The starting design was a 79-residue minibinder that laid two helices against a winged helix-turn-helix transcriptional regulator from Actinomadura. All structures and effects on binding described here were predicted by a model, not measured in a laboratory.

Target sequence: MAQINLDGARPLYLQVADDLEAQIADGTIPRGGRVPSATQICDTYDVSRRTANEALRVLRDKGLVHGVVGRGTFVVEQDD

Starting binder: HEESEEERRRRQRRLVRRQREQFRRALARAARILARSGSPEAVREVAEVLKRRINLALALFKRRGMASTPEEAVRLLTQ

Predicted structure:
């Protein structure tokens, strides 16, 4: 059972993940395109590296992005 | 914990600049949605895009004491 907090909105890392997912969905970050790094996410949103990494983990767990060793994180190309 | 006042102001200005960039992207996305369709569903989608964007910016600004209300956040995003 989740605790209800009148001032407690959706966790920040999920809000960051939602924002990045929206950019993937609308093509701002194209298929096969580079997703912002944890460092870039920290810079854009002024959040901790932990928050940035958790946001990226959410996207990976949803299958929206994947890591390429030595190259970064990219939007999955396979869809329809 | 000991960030100087000058460092704090620089960080805050940078955050505003980044969120203005993201807000402009959200507006461009909204425009593209409406260009495809003027349906009630498209209007609802645009409203959700902008609401989520403003709420995220507000959340980020609140953490830094820069805004407390959506109206204050919108002022920062549109100046």
């Amino acid at each position: 059972m989740a605790q209800i907090n009148l001032d407690g909105a959706r966790p920040l890392y999920l809000q960051v993940a939602d924002d990045l997912e929206a950019q993937i969905a609308d093509g701002t970050i194209p298929r096969g395109g580079r997703v912002p790094s944890a460092t870039q996410i920290c810079d854009t949103y002024d959040v901790s590296r932990r928050t940035a990494n958790e946001a990226l983990r959410v996207l990976r767990d949803k299958g929206l992005v994947h890591g390429v060793v030595g190259r970064g994180t990219f939007v999955v190309e396979q869809d329809d | 914990h000991e960030e100087s006042e000058e460092e704090r102001r620089r960080r805050q200005r940078r955050l505003v600049r980044r969120q203005r960039e993201q807000f402009r992207r959200a507006l461009a996305r909204a425009a593209r949605i409406l260009a495809r369709s003027g349906s009630p569903e498209a209007v609802r989608e645009v409203a959700e895009v902008l609401k989520r964007r403003i709420n995220l910016a507000l959340a980020l600004f609140k953490r830094r004491g820069m805004a407390s209300t959506p109206e204050e956040a919108v002022r920062l995003l549109t100046q």

On binder helix 1, R11, L15, R18 and Q19 lined target residues D43 to D46, while Q22, R25 and R29 reached target Q23, T28 and D26. On helix 2, L56 and L60 rested against target Y45, R53 paired with target D19, and R63 and R64 held target D46.

Each round made two changes to the incumbent, the best design so far. Residues belong to the binder unless labelled as the target's.

## Round 1: R29L and L60F

R29 had formed a salt bridge with target D26, and L60 had packed against target L12 and Y45. With R29L and L60F, the design was probably a far worse binder. The model could not place it confidently, leaving the cause open: leucine may have suited the acidic D26 poorly, or phenylalanine may have been too bulky.

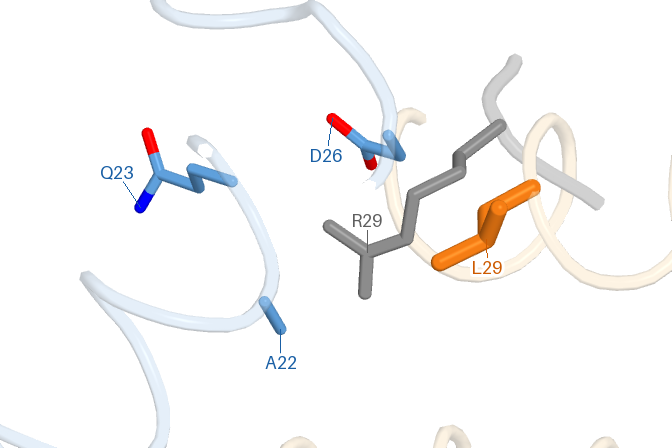
R29L near target A22, Q23 and D26, with the old side chain gray, the new one orange and target residues blue. In every panel, a dashed line is a polar contact in that particular model; a bond that most other predictions lack is treated as absent in the text.

## Round 2: R18S and L56K

R18 had paired with target D43 and touched target T44, while L56 lay against target Q15, D19 and Y45. The binder with R18S and L56K was predicted to fall far short of the incumbent. No reliable pose emerged. Burying a charged lysine in place of leucine could be costly, and serine lacks arginine's reach.

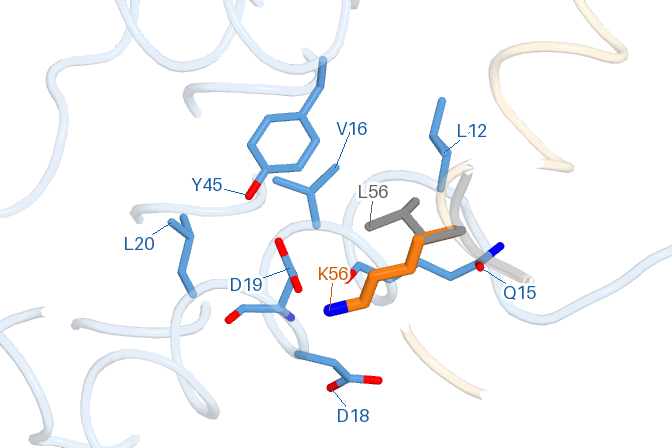
L56K, overlaid on the earlier pose, among target residues including Q15, V16, D19 and Y45.

## Round 3: R32E and R64H

R32 had only grazed target D26 and T28, whereas R64 held target D46 by a salt bridge and a hydrogen bond to its backbone. Carrying R32E and R64H, the binder was expected to attach less firmly. E32 made no lasting contact, and H64 offered D46 just a hydrogen bond. Histidine, shorter and mostly uncharged, probably could not replace the charge pairing, though R32E may have contributed.

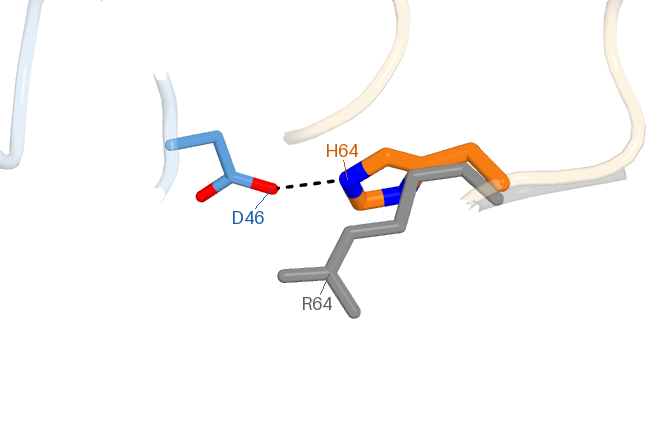
R64H beside target D46.

## Round 4: V49A and R64L

V49 had no stable contact with the target, while R64 gripped target D46. According to the structural model, V49A and R64L greatly decreased binding. The pose was too uncertain to read, but leucine's side chain offers an aspartate neither charge nor hydrogen bonds, a plausible reason for the loss.

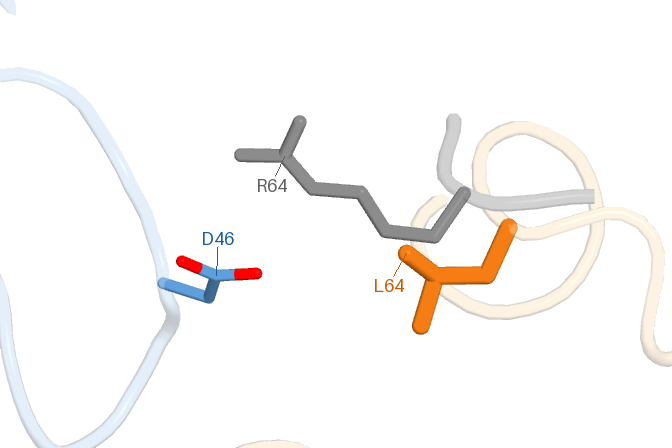
R64L beside target D46, overlaid on the earlier pose.

## Round 5: L15I and R53Y

L15 had rested on target Y45 and D46, and R53 had formed a salt bridge with target D19. For L15I with R53Y, the model reported severely impaired binding. It found no dependable placement. Tyrosine's lack of charge may have mattered, as may isoleucine's branching close to the backbone.

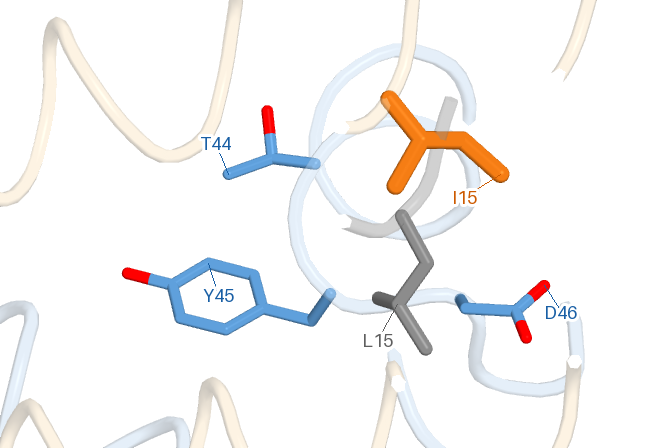
L15I near target T44, Y45 and D46.

## Round 6: Q22L and R29N

Q22 had hydrogen-bonded to target Q23 and touched target T44, while R29 paired with target D26. With Q22L and R29N, predicted affinity increased, and this variant became the incumbent.

L22 now packed against target Y45. N29 stayed against target D26 without the salt bridge, and R18 lost its packing on target D43. A hydrophobic contact with the tyrosine ring may have outweighed the lost polar bonds, although neither change was tested alone.

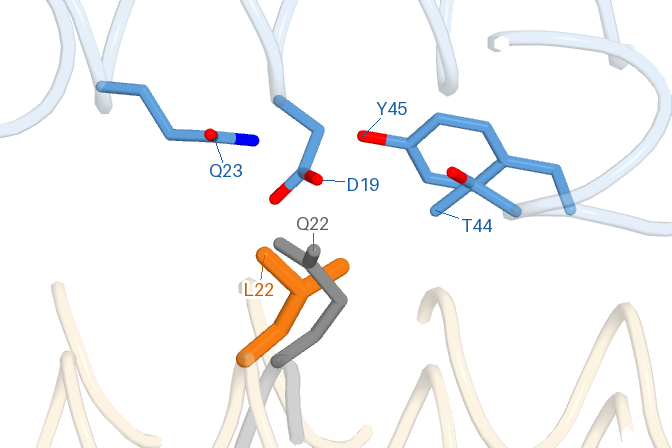
Q22L among target D19, Q23, T44 and Y45.

## Round 7: L15V and A59E

L15 had touched target Y45 and D46, while A59 merely brushed target Q15. L15V with A59E gave a much poorer predicted binder. V15 kept D46 but lost Y45, E59 skimmed target L12, and R63 and R64 lost their hydrogen bonds to the target D46 backbone. Valine may have been too short, or the added glutamate unwelcome near an acidic surface.

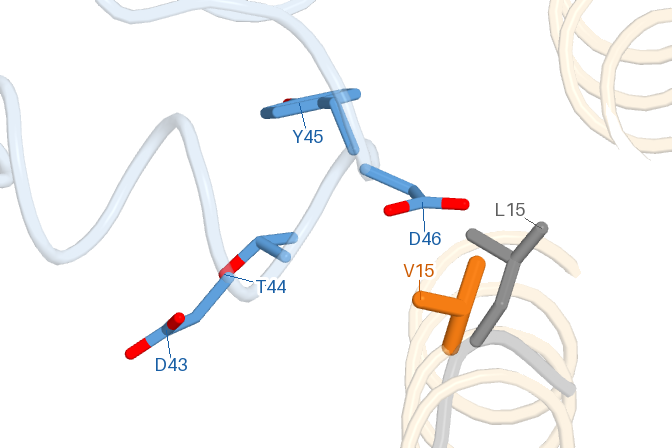
L15V beside target D43, T44, Y45 and D46.

## Round 8: R10E and R52I

Neither R10 nor R52 had touched the target consistently. The binder with R10E and R52I was predicted to outbind the incumbent, and both changes were carried forward.

E10 stayed free, but I52 packed against target D18 and D19. Elsewhere, N29 gained a hydrogen bond to target T28, V49 met target A22, and L56 reached target V16. Isoleucine may have let helix 2 settle more snugly, though a contribution from R10E cannot be excluded.

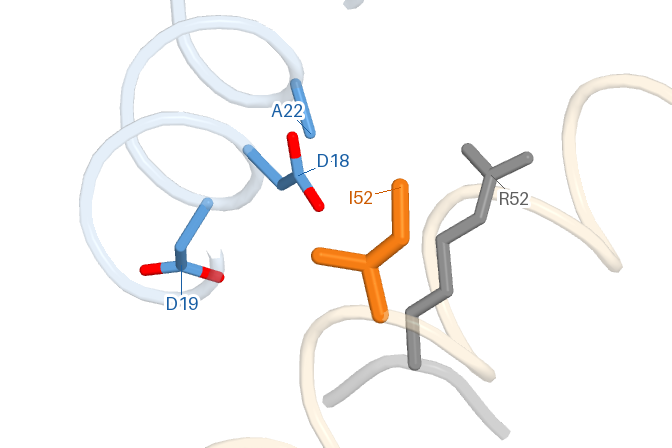
R52I near target D18, D19 and A22.

## Round 9: R25Q and V49I

By now R25 only brushed target T28, while V49 sat against target A22. Carrying R25Q and V49I, the binder was expected to attach about as firmly, so the incumbent stayed. Both new residues repeated the old contacts, suggesting that neither the charge at 25 nor extra bulk at 49 mattered much.

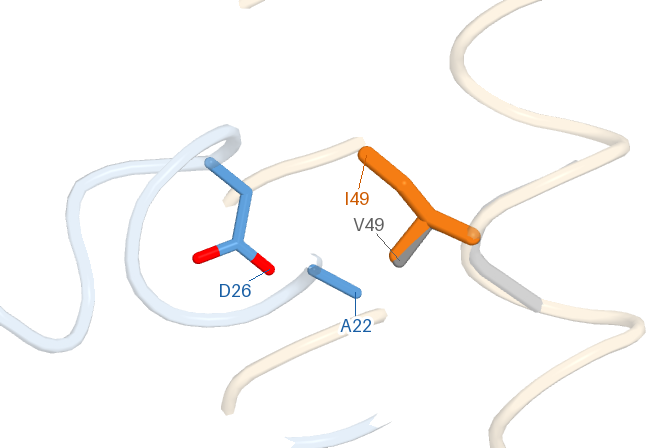
V49I near target A22 and D26.

## Round 10: E21P and R64L

E21 had no regular partner on the target, whereas R64 held target D46. In the model, E21P and R64L sharply decreased binding. Neither new residue kept a target contact, and R11 stopped packing against D46, although R25 settled onto target T28. The missing salt bridge was a likely cause, but proline can also disrupt a helix.

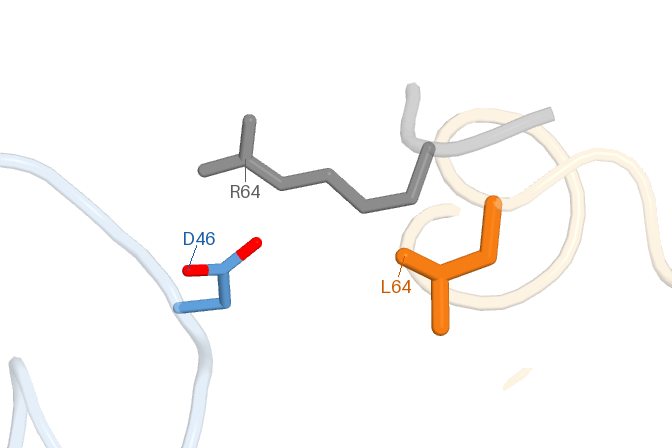
R64L next to target D46.

## Round 11: R25Q and N55S

R25 and N55 had made only glancing contact with target T28 and Q15, respectively. The model returned essentially unaltered binding for R25Q with N55S, and neither was kept. Q25 packed against T28 while S55 still grazed Q15, suggesting tolerant positions at the edge of the interface.

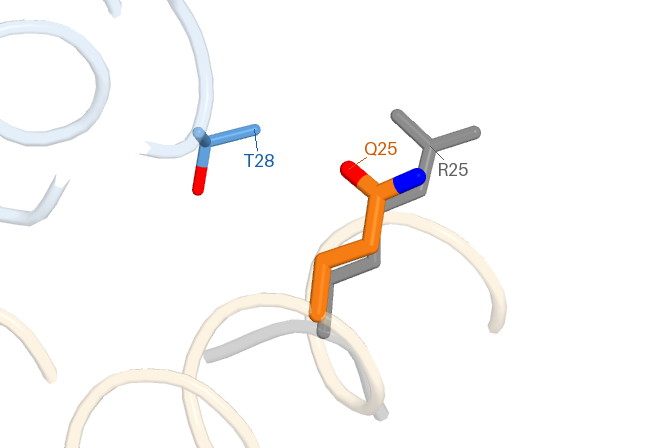
R25Q beside target T28.

## Round 12: R25Q and R64L

R25 had skimmed target T28, and R64 had bonded to both side chain and backbone of target D46. With R25Q and R64L, computed affinity fell far below the incumbent's.

Q25 rested on T28, but L64 lost hold of D46. L60 and R63 gained contacts with target D46 and Y45, while R11, L15 and R18 lost contacts along target D43 to D46. Since R25Q had been tolerated in other pairings, R64L was the likelier cause.

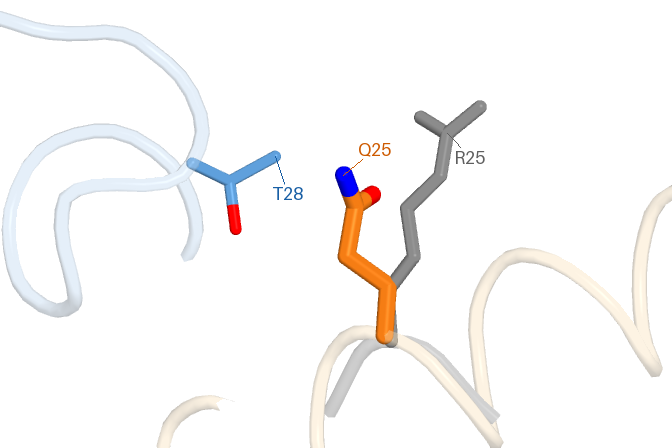
R25Q near target T28.

## Round 13: V49I and N55S

V49 had packed against target A22, and N55 had lightly touched target Q15. V49I with N55S was modelled as roughly neutral and was not adopted. I49 traded A22 for a faint contact with target D26, and S55 still brushed Q15, so the exact fit here seemed unimportant.

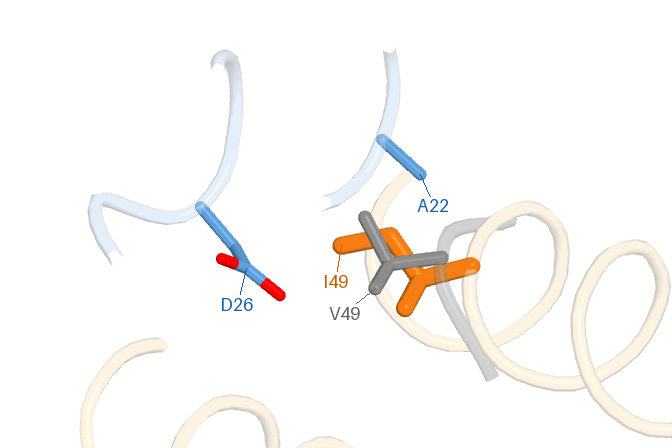
V49I with target A22 and D26.

## Round 14: R13E and R25Q

R13 had made no persistent target contact, and R25 had just reached target T28. The binder with R13E and R25Q was predicted to underperform the incumbent.

E13 stayed free and Q25 packed against T28, but the pose shifted. R53, L60 and R63 gained contacts, while R11 lost target D46 and L15 lost target Y45. Reversing the charge at 13 may have acted at a distance on this acidic site, since no direct contact explained the shift.

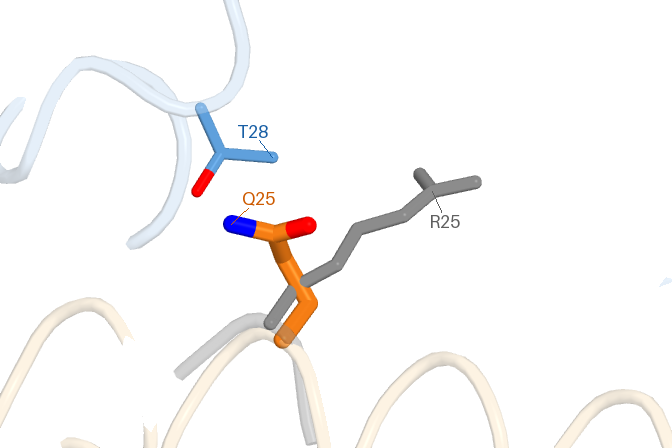
R25Q alongside target T28.

## Round 15: R25Q and E45R

R25 had grazed target T28, and E45 had grazed target A25. Carrying R25Q and E45R, the binder was expected to hold about equally well, and the incumbent remained. Q25 again leaned on T28, while R45 found no stable partner, which may be why its positive charge brought no gain.

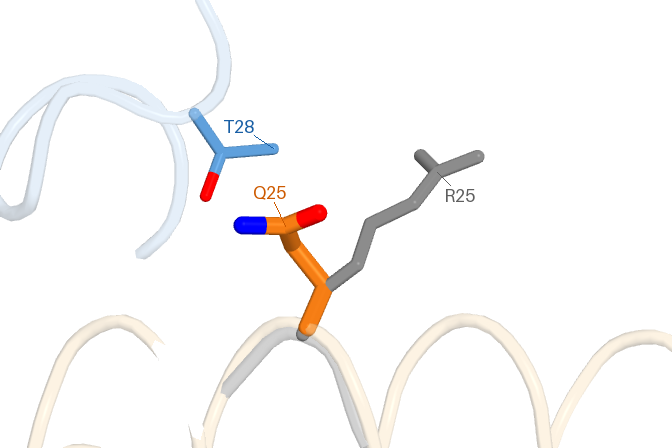
R25Q with target T28.

## Round 16: N29H and R53T

N29 had hydrogen-bonded to target D26 and T28, and R53 had paired with target D19. According to the model, N29H and R53T weakened binding greatly. H29 touched D26 without those hydrogen bonds, T53 scarcely reached D19, and V49 left target A22. Either loss of polar bonding could explain the drop.

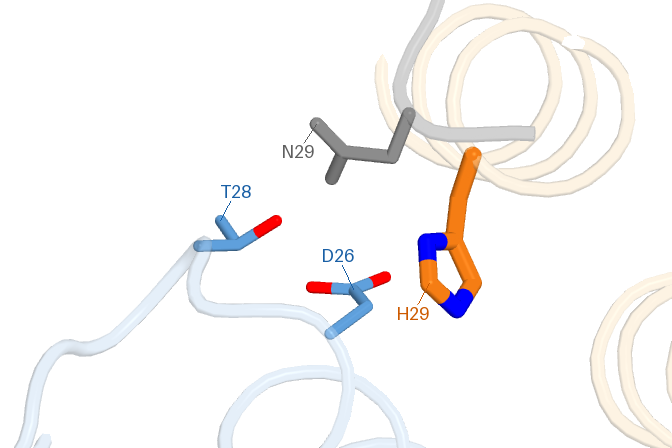
N29H near target D26 and T28.

## Round 17: R11H and R18H

In the incumbent, R11 and R18 formed salt bridges with target D46 and D43, respectively, and R18 also touched target T44. The model showed binding little changed by R11H and R18H, which were not retained.

H11 lost steady contact, while H18 hydrogen-bonded to D43 and kept T44. Target D46 also lost its packing with L15 and its backbone bond to R64, though the R64 salt bridge survived. The helix 1 salt bridges thus appeared dispensable.

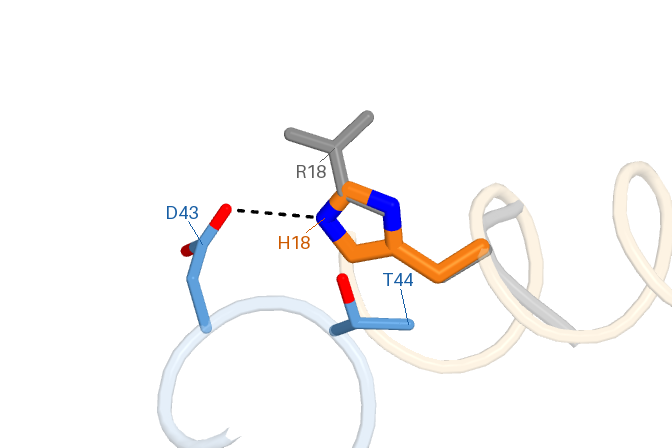
R18H beside target D43 and T44.

## Round 18: R53N and N55Q

R53 had paired with target D19, while N55 hardly touched target Q15. With R53N and N55Q, predicted affinity dropped steeply relative to the incumbent. No trustworthy pose was found. Position 55 had tolerated serine, so suspicion fell mainly on the short, uncharged asparagine at 53.

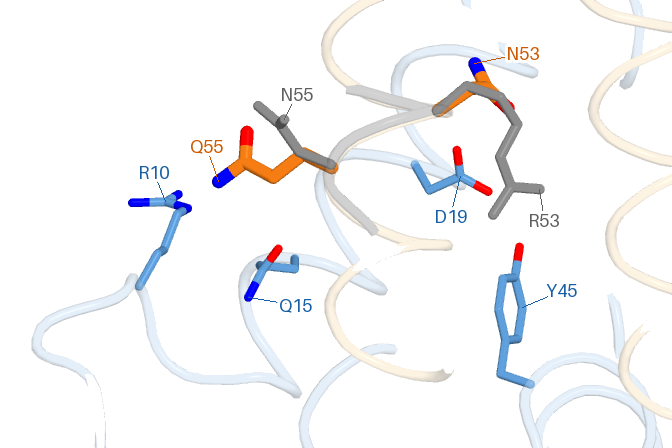
R53N and N55Q, overlaid on the earlier pose, with target R10, Q15, D19 and Y45.

## Round 19: Q19E and R53Q

Q19 had hydrogen-bonded to the backbone of target T44, and R53 had bridged to target D19. Q19E with R53Q made a far worse binder in the prediction. Its placement was uncertain, but chemistry suggested two causes: glutamine cannot form a salt bridge, and charged glutamate cannot donate a hydrogen bond to a backbone carbonyl.

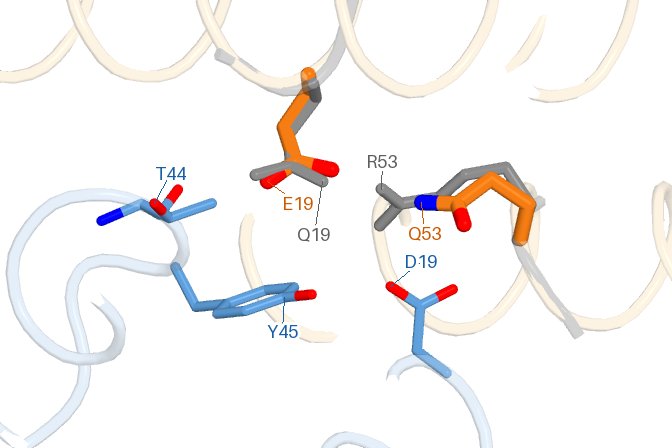
R53Q and Q19E, overlaid on the earlier pose, with target D19, T44 and Y45.

## The resulting design

The best design came from round 8 and carried R10E, Q22L, R29N and R52I. It was predicted to bind far better than the start, with a confidently modelled interface.

Final binder: HEESEEERRERQRRLVRRQRELFRRALANAARILARSGSPEAVREVAEVLKIRINLALALFKRRGMASTPEEAVRLLTQ

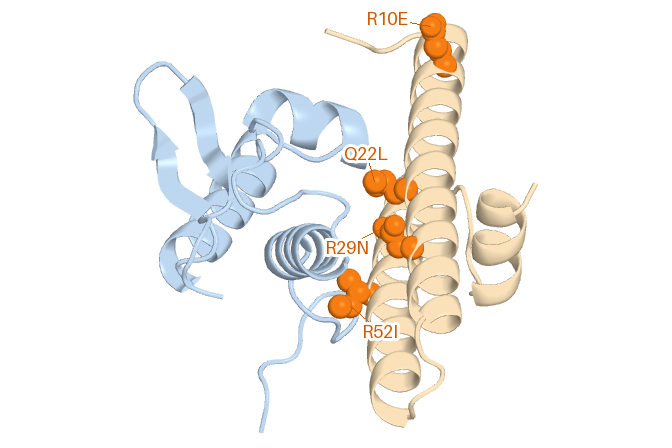
The whole final complex, with the target pale blue, the binder pale orange and side chains that differ from the start as orange spheres.

The predictions favored a hydrophobic core flanked by arginines facing target acids. Leucines at 15, 22, 56 and 60 surrounded target Y45, and I52 and V49 extended the packing to target D18, D19 and A22. R53 paired with target D19, and R64 with target D46. Every variant replacing either arginine fared worse, although each also carried a second change. Hydrogen-bonding side chains completed the interface: Q19 and R63 to the target backbone at T44 and D46, and N29 to target D26 and T28.

Positions 11, 18, 25, 45, 49 and 55 accepted some substitutions without predicted gain. The predictions argued against giving up R53 or R64 and, more tentatively, against reshaping or charging the core leucines, placing proline within helix 1, or adding glutamate at 13, 19, 32 or 59.